# Side-chain replacements in a minibinder against NusB

The target is transcription antitermination protein NusB from Thiotrichaceae.

Target sequence: MAKISPQQAYVAQRRVARKLSLMAMYQWQINAESFADIYTYYQVDESMASDLRKADNEYFKVLTETAMRDADDLDEKLIPFLDRPLDQIGPIEHAVLMLGLIELRDYPEVSFKTAVNEWVNLCKKFGPEQSFKFVNGVLDKLGTELRPHEKTAS

Starting binder sequence: NELRKELVSKFREALRKFLRGGKKGGKLPKSQDEIFEVLGFNEEEQEMVRERYRERLRELRRENREEQ

The two are predicted to dock like this:
């Protein structure tokens, strides 16, 4: 406890929240599960419950529920930046793009560089080989549009 | 109807196993097709599950949007 600053704890809790949001959006797309059913599952499954205890739960909930609520609008905003039709985007890549767009759009306290890096790293871990390169390119373009005055050196 | 419910339940449990494995460093399935292959679903069984999830996801997207 004394060795972890409040800032370090904040970052760690949000990182876990992002991972859970990705998992939830993936289940929503692949299994057509509601957020309520997904959240209940995370509470009772030992593996998922461990992450739920470490996460910023409010951030997990707000990211996920925003993505589900705004899905049509998010898809519309993504389409101009894609090099292929939306139905050719895999579920991990799609979920990462939706969540990354939300973070860039709605969370100015998260820097452009941080948002892109966090979502690209999750795509690298869970998504198909090389898919993180595609996601990185799209998020970079989105962030340049949404954050035109933000410095990459910060 | 009862067969479709059984197939959907099996698909859900298989996905959840992948989620637990992915948490420990494994890649997640790229599509429903990879899960169908693991479960050994034939083409007819696959279509039953796809139809259920397509309709349900469309419904969820509408419901989520309207909760604004």
């Amino acid at each position: 406890m004394a060795k972890i600053s409040p800032q370090q704890a904040y970052v760690a809790q949000r990182r876990v929240a992002r991972k859970l949001s990705l998992m939830a959006m993936y289940q929503w797309q692949i299994n057509a599960e509601s957020f309520a059913d997904i959240y209940t599952y995370y509470q009772v499954d030992e593996s998922m419950a461990s992450d739920l205890r470490k996460a910023d739960n409010e951030y997990f909930k707000v990211l996920t529920e925003t993505a589900m609520r705004d899905a049509d609008d998010l898809d519309e905003k993504l389409i101009p930046f894609l090099d292929r039709p939306l139905d050719q985007i895999g579920p991990i890549e799609h979920a990462v793009l939706m969540l990354g767009l939300i973070e860039l759009r709605d969370y100015p306290e998260v820097s452009f560089k941080t948002a892109v890096n966090e979502w690209v790293n999750l795509c690298k871990k869970f998504g198909p080989e090389q898919s993180f390169k595609f996601v990185n390119g799209v998020l970079d373009k989105l962030g340049t549009e949404l954050r035109p005055h933000e410095k990459t050196a910060s | 109807n009862e067969l479709r419910k059984e197939l959907v339940s099996k698909f859900r449990e298989a996905l959840r196993k992948f989620l637990r494995g992915g948490k420990k460093g494994g890649k997640l399935p790229k599509s429903q097709d990879e899960i169908f292959e693991v479960l050994g679903f034939n083409e007819e069984e696959q279509e039953m599950v796809r139809e259920r999830y397509r309709e349900r996801l469309r419904e969820l997207r509408r419901e989520n949007r309207e909760e604004q």

All structures here are predicted, and the binding outcomes are computed from them rather than measured.

## Design 1

What would you expect replacing binder Gly22 with Phe and Leu57 with Met to do to binding?

Prediction: Probably weaken it, so the starting binder remains the parent. In helix 1, Phe22 rests against target Phe126, which glycine only grazes, while binder Leu28 loses its backbone hydrogen bond to that residue. In helix 3, Met57 keeps target Trp28 but trades Gln29 for Ala32. The new ring may disturb the binder's loop, though neither replacement is tested alone.

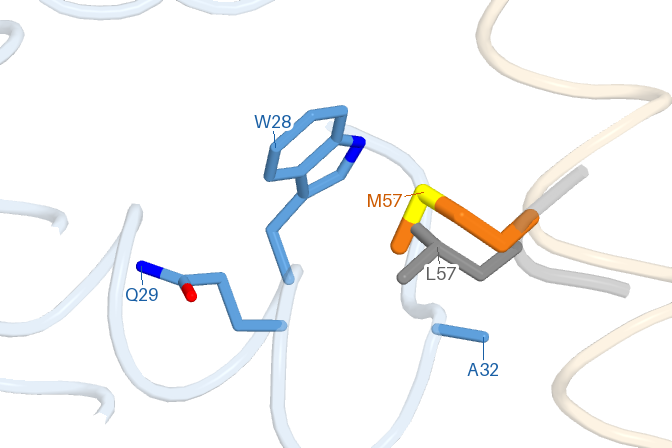
Leu57 to Met, with the old side chain gray, the new one orange, and target Trp28, Gln29 and Ala32 blue. Throughout, dashed lines are the polar contacts of just the one model drawn; the text follows the consensus of the predictions, so the two can differ.

## Design 2

Is Leu15 to Trp an improvement or a regression over the parent?

Prediction: A large regression. Leu15, in helix 1, sits against target Tyr26, Gln27, Ile30 and Asn31. Tryptophan loses the Ile30 contact, and binder Leu28 loses its backbone hydrogen bond to target Phe126. The indole is probably too bulky to fit without displacing its neighbours.

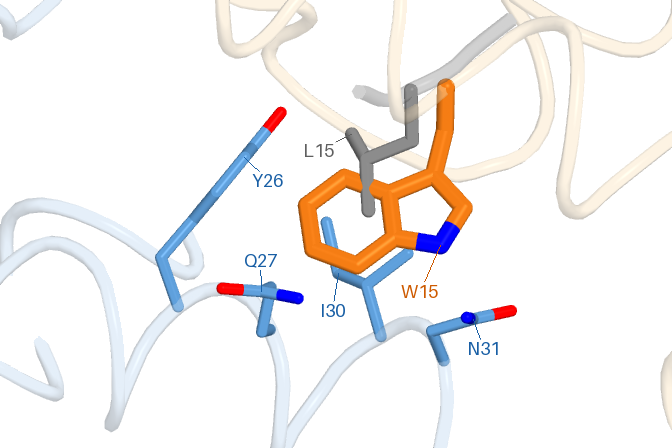
Leu15 to Trp beside target Tyr26, Gln27, Ile30 and Asn31.

## Design 3

Does Tyr53 to Leu leave the binder's affinity unchanged?

Prediction: No, computed affinity increases, and this design becomes the parent. Both side chains reach from helix 3 to target Asn31 and Ala32. In helix 1, however, binder Arg12 gains hydrogen bonds to those two residues, while Phe11 loses contact with target Asn31. The smaller leucine may let helix 1 settle against this stretch.

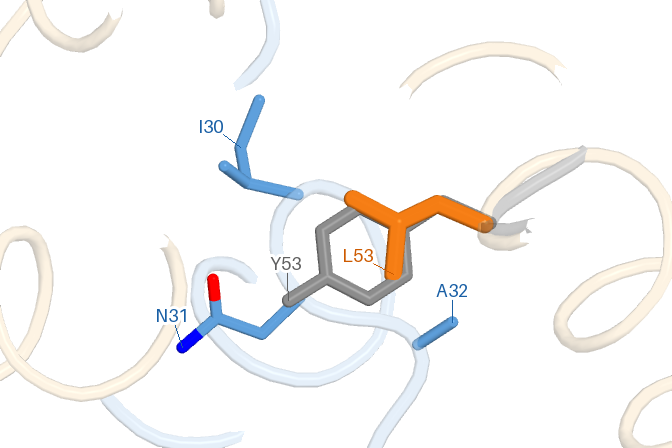
Tyr53 to Leu beside target Ile30, Asn31 and Ala32.

## Design 4

Do Leu15 to Thr and Arg61 to Leu together weaken the interaction?

Prediction: Yes, the modelled interaction weakens greatly. In helix 3, Arg61 lies against target Trp28 and Ala71 and forms salt bridges with Asp72 and Asp75. Leucine keeps none of these, and the binder shifts position, leaving Thr15 only brushing the target around Ile30. Losing the charge pairs is a plausible cause, but the two replacements are not separated.

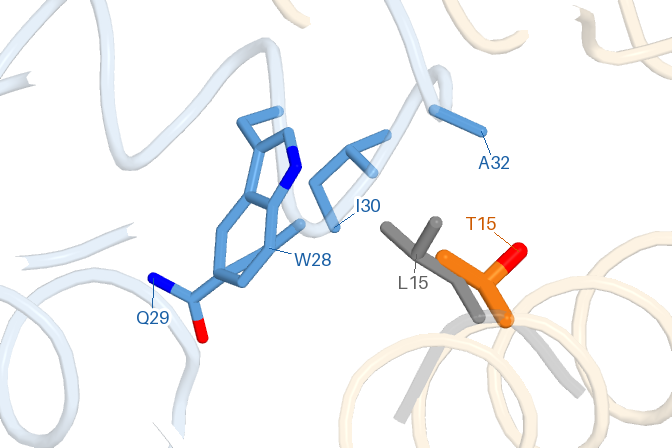
Leu15 to Thr near target Trp28, Gln29, Ile30 and Ala32, with the old binder overlaid on the new pose.

## Design 5

For Arg61 to Tyr, in which direction does binding change, if any?

Prediction: Downward, with a large computed loss. Tyrosine preserves the contacts with target Trp28 and Ala71 but cannot form salt bridges with Asp72 and Asp75. Binder Arg12 also loses its backbone hydrogen bond to target Asn31. This acidic patch seems to need a positive charge as well as packing.

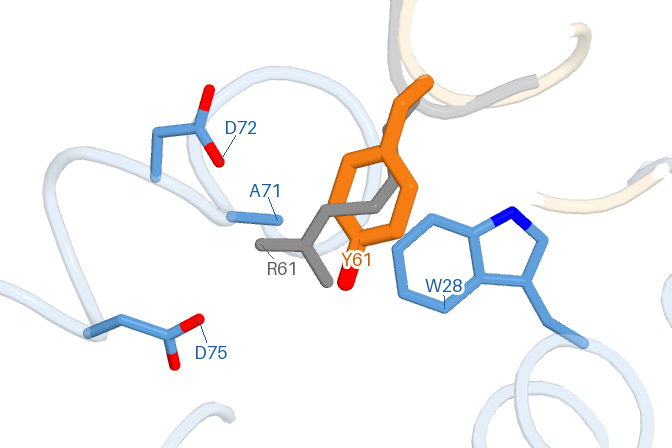
Arg61 to Tyr beside target Trp28, Ala71, Asp72 and Asp75.

## Design 6

What, if anything, should Arg12 to Lys and Arg20 to Lys do to binding strength?

Prediction: Probably nothing, and the parent stays. In helix 1, Lys12 keeps its own backbone's bond to target Asn31 but lacks arginine's side-chain bonds to the Asn31 and Ala32 backbone. Lys20 loses the hydrogen bond to target Tyr41 but still pairs with Asp45. What survives these charge-preserving replacements appears sufficient.

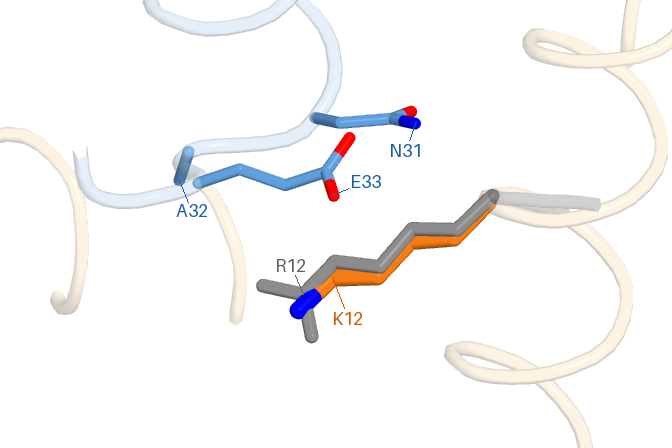
Arg12 to Lys beside target Asn31, Ala32 and Glu33.

## Design 7

Is Phe11 to Thr with Arg12 to Lys an improvement or a regression?

Prediction: A regression. Phe11, in helix 1, covers target Ile30, whereas Thr11 instead makes a backbone hydrogen bond to target Asn31. Lys12 touches target Asn31 and Glu33 without any of arginine's hydrogen bonds. Since Design 6 tolerates Lys12, the lost hydrophobic contact may matter, alone or in combination.

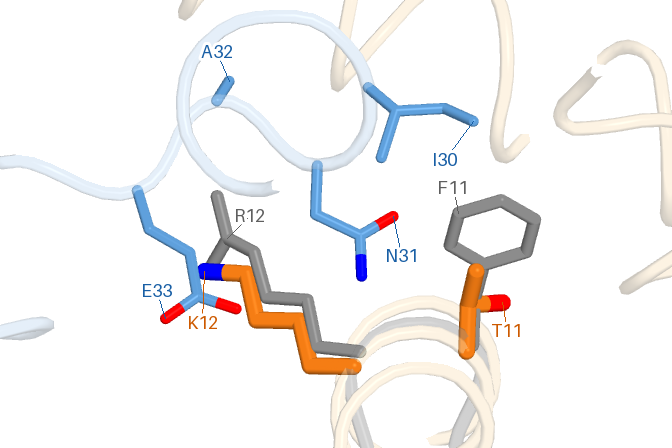
Arg12 to Lys and Phe11 to Thr beside target Ile30, Asn31, Ala32 and Glu33.

## Design 8

Do Leu57 to Met and Arg65 to Pro leave affinity intact?

Prediction: Yes, expected affinity is intact, though neither is carried forward. Met57 again holds target Trp28 while exchanging Gln29 for Ala32. Pro65 gives up the salt bridge to target Asp72. Proline usually disrupts helices, but may cost little this near the end of helix 3.

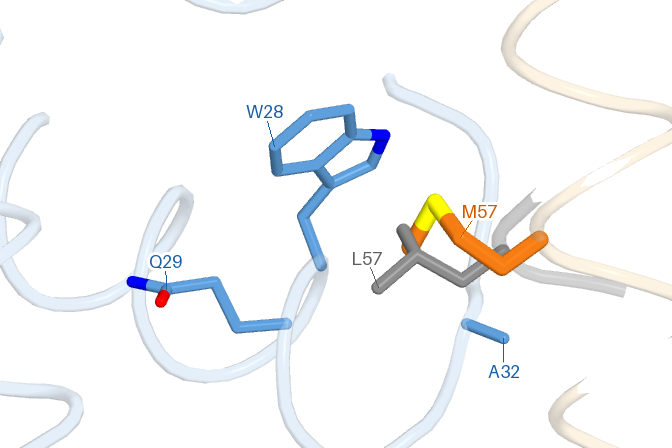
Leu57 to Met beside target Trp28, Gln29 and Ala32.

## Design 9

Do Leu15 to Thr and Gln32 to Arg weaken the interaction?

Prediction: No, the modelled interaction tightens, making this the new parent. Thr15 gives up target Gln27, keeps Tyr26 and Ile30, and adds a hydrogen bond to Asn31. In helix 2, Arg32 retains glutamine's bond to the target backbone at Ile30 and adds one at Gln29. A small hydroxyl group and a long hydrogen-bond donor plausibly suit this partly polar surface, but neither can be credited alone.

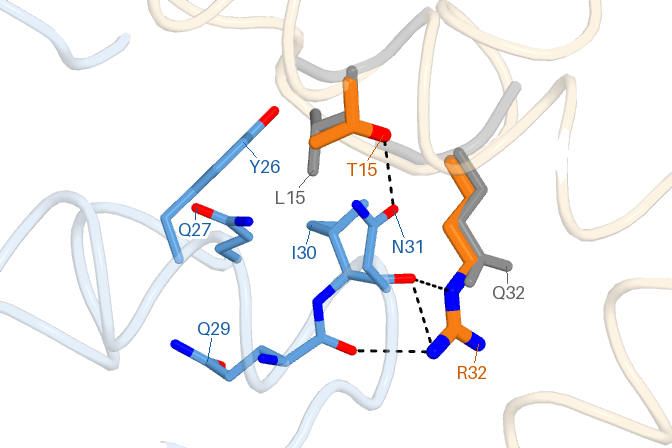
Leu15 to Thr and Gln32 to Arg beside target Tyr26, Gln27, Gln29, Ile30 and Asn31.

## Design 10

Which way, if either, does Arg16 to His move binding?

Prediction: Neither way, so the parent is kept. In helix 1, histidine exchanges the salt bridge to target Glu33 for hydrogen bonds to Gln27 and Glu33, and still leans on Tyr41. The new polar contacts may compensate for the lost charge pair.

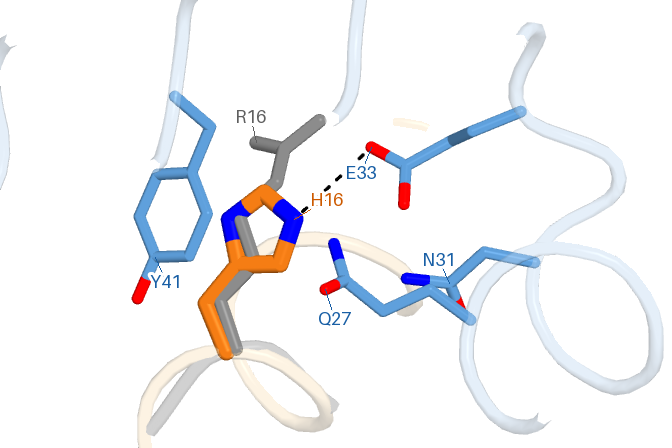
Arg16 to His beside target Gln27, Asn31, Glu33 and Tyr41.

## Design 11

What effect on binding would you expect from Arg20 to Tyr with Leu57 to Met?

Prediction: Probably a weakening. Tyr20 hydrogen-bonds to target Ser47 but abandons arginine's links to Tyr41 and Asp45. Met57 again swaps target Gln29 for Ala32, and binder Arg12 lets go of target Asn31. Design 8 tolerates Met57, which casts suspicion on the tyrosine without isolating it.

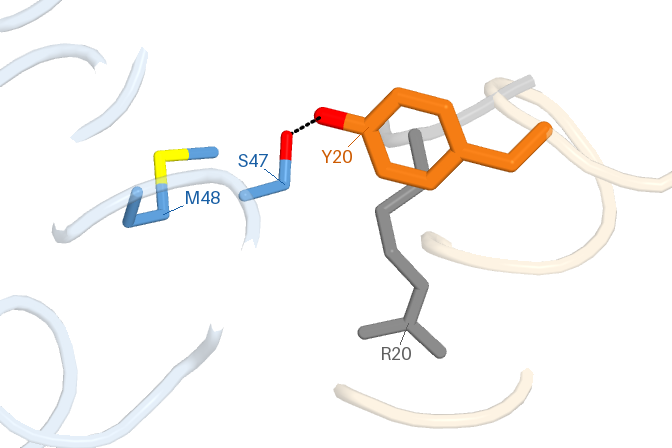
Arg20 to Tyr near target Ser47 and Met48, with the old binder overlaid on the new pose.

## Design 12

Does Leu53 to Phe with Leu57 to Ile improve on the parent or fall behind it?

Prediction: It falls far behind. Phe53 still meets target Asn31 and Ala32, but Ile57 loses target Trp28 and Gln29. Binder Arg12 also sheds hydrogen bonds gained in Design 3. A ring at 53 may undo that gain, and isoleucine's branching near the backbone may fit poorly at 57; either or both could be responsible.

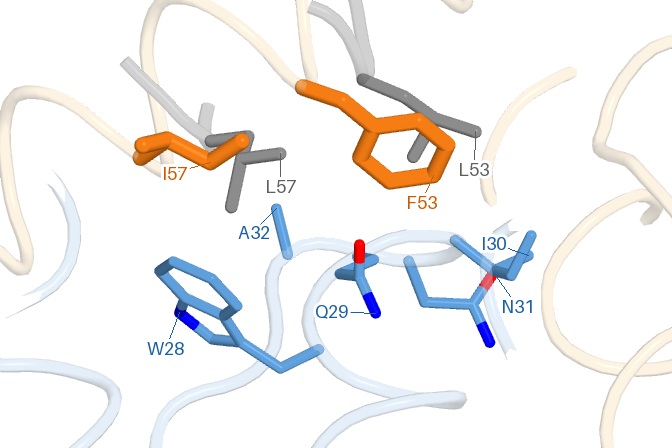
Leu53 to Phe and Leu57 to Ile beside target Trp28 through Ala32.

## Design 13

Is affinity preserved with Phe11 to Ile and Arg32 to Lys?

Prediction: No, computed affinity drops sharply. Ile11 keeps target Ile30 and adds Asn31, from which binder Arg12 withdraws. Lys32 still touches target Ile30 but loses the bonds to the Gln29 and Ile30 backbone. Its amine may be unable to span these carbonyls as a guanidinium does, though Ile11 could share the blame.

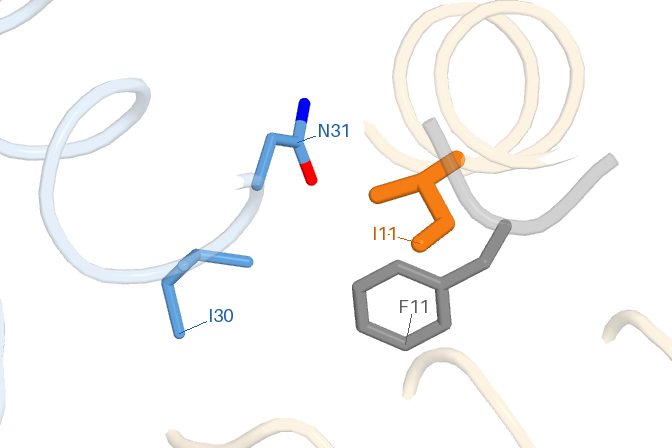
Phe11 to Ile beside target Ile30 and Asn31.

## Design 14

Does Arg20 to Ser weaken the interaction?

Prediction: No, the modelled interaction is essentially unaffected, and the parent stays. Serine loses the salt bridge but hydrogen-bonds to target Tyr41 and Asp45. Arginine, lysine and serine all engage that aspartate while tyrosine does not, suggesting that a polar link matters more here than charge.

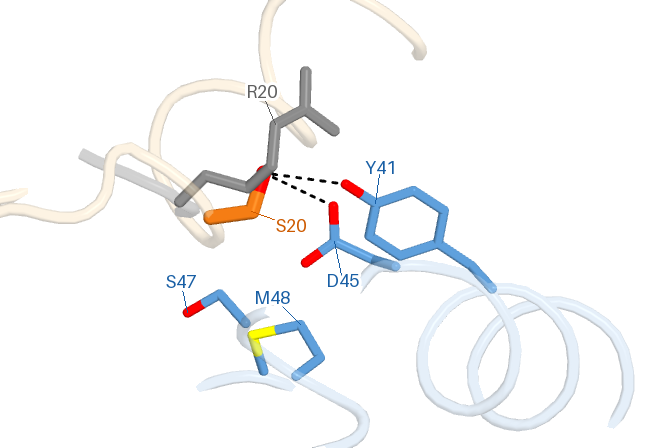
Arg20 to Ser beside target Tyr41, Asp45, Ser47 and Met48.

## Design 15

For Phe11 to Trp with Leu60 to Ala, what is the direction of any change in binding?

Prediction: Steeply downward. Leu60, in helix 3, covers target Ala32, Glu33 and Ser34, whereas alanine merely skims Trp28. Trp11 keeps target Ile30 and hydrogen-bonds to Asn31, which binder Arg12 releases. Lost packing at 60 and crowding at 11 are both plausible causes.

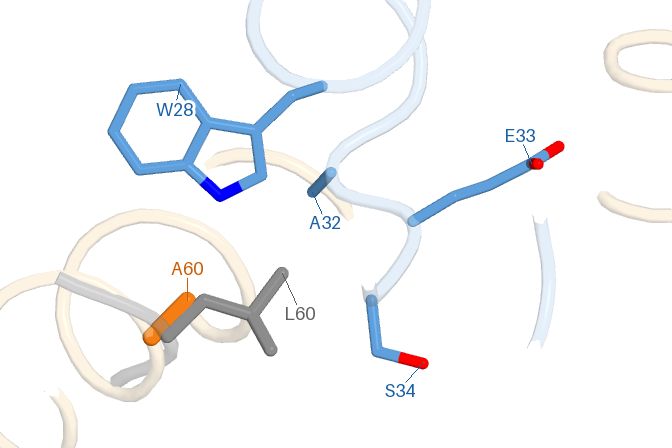
Leu60 to Ala beside target Trp28, Ala32, Glu33 and Ser34.

## Design 16

What would you expect Phe11 to Ile and Leu53 to Phe to do to binding?

Prediction: Probably weaken it greatly. In the parent, these binder positions cover target Ile30, Asn31 and Ala32. The variant cannot be placed reliably on the target, so contacts cannot explain the result.

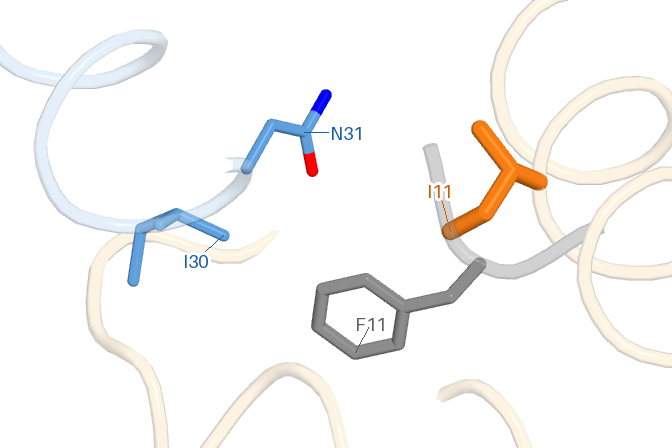
Phe11 to Ile near target Ile30 and Asn31, with the variant overlaid on the parent's pose.

## Design 17

Is Leu57 to Tyr an improvement or a regression?

Prediction: Neither; it performs on par, and leucine is retained. Tyrosine lies against target Trp28 and Gln29 just as leucine does. Set beside the methionine and isoleucine designs, this suggests that several shapes can serve at 57 provided they reach the target's tryptophan.

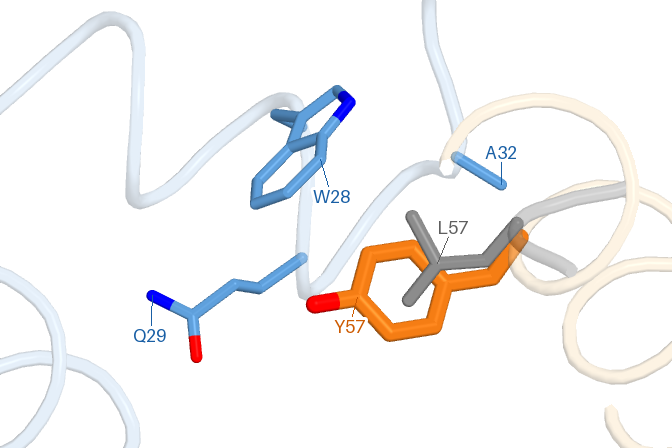
Leu57 to Tyr beside target Trp28, Gln29 and Ala32.

## Design 18

Does Leu60 to Tyr leave affinity intact?

Prediction: No, expected affinity falls steeply. Tyrosine loses leucine's hold on target Ala32, Glu33 and Ser34 and finds no stable partner. Binder Thr15 also parts from target Tyr26. The ring is probably too large to nestle against this target loop.

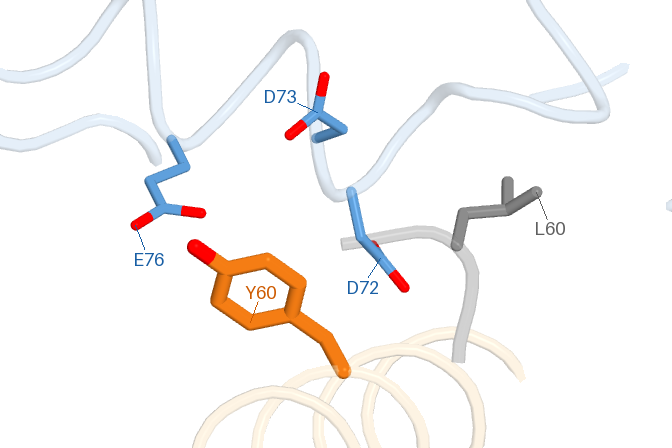
Leu60 to Tyr with target Asp72, Asp73 and Glu76, the old binder overlaid on the new pose.

## Design 19

Do Thr15 to Tyr and Arg65 to Lys weaken the interaction?

Prediction: Yes, the modelled interaction is much weaker. Lys65 preserves the salt bridge to target Asp72. Tyr15 trades the hydrogen bond to target Asn31 for one to the Gln27 backbone, while binder Leu19 loses target Gln27 and binder Lys23 approaches the similarly charged target Lys19. Bulk at 15 is the likelier cause, echoing Design 2, though it is not isolated here.

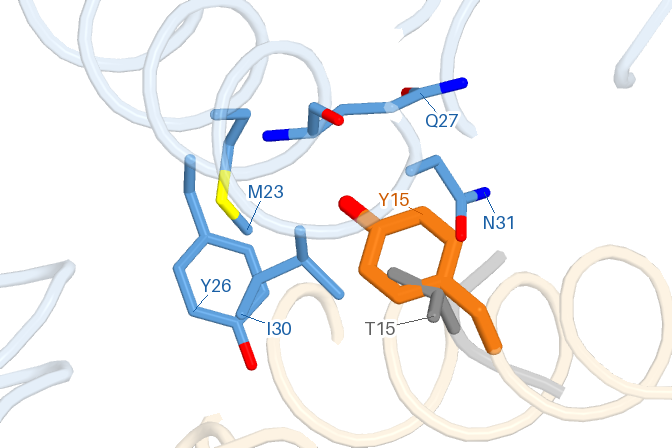
Thr15 to Tyr beside target Met23, Tyr26, Gln27, Ile30 and Asn31.

## What the predictions favor

The best overall is Design 9, which carries Tyr53 to Leu, Leu15 to Thr and Gln32 to Arg. Its interface is confidently modelled, and it is predicted to bind far better than the starting binder.

Final sequence: NELRKELVSKFREATRKFLRGGKKGGKLPKSRDEIFEVLGFNEEEQEMVRERLRERLRELRRENREEQ

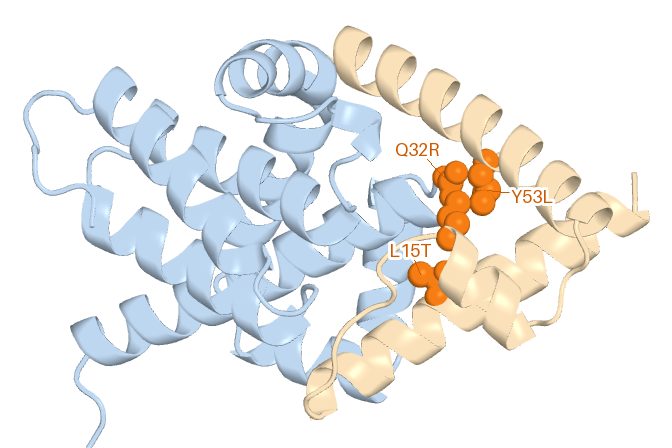
The whole final complex, with the target pale blue, the binder pale orange and side chains that differ from the start as orange spheres.

The predictions favor a binder that closely surrounds target Tyr26 through Ser34. On the binder, that means a compact residue at 15, such as threonine, and leucines at 53 and 60. Arginine at 61 supplies the positive charge for target Asp72 and Asp75. Paired replacements suggest, less firmly, keeping phenylalanine at 11, arginine at 32 to bond with the target backbone, and a side chain at 57 that reaches target Trp28.

Binder Arg12's hydrogen bonds to target Asn31 often disappear in weaker designs, although lysine can be tolerated there. Binder positions 16 and 20 accept some other polar residues, and the salt bridge at 65 appears dispensable. Binder Lys23 and the loop around Leu28 also contact the target, but their preferences are untested.

The predictions disfavor aromatic rings at binder positions 15, 53 and 60, and loss of the charge at 61. Alanine at 60, isoleucine at 57, lysine at 32 and rings at 20 or 22 are also suspect, though each appears only alongside another replacement.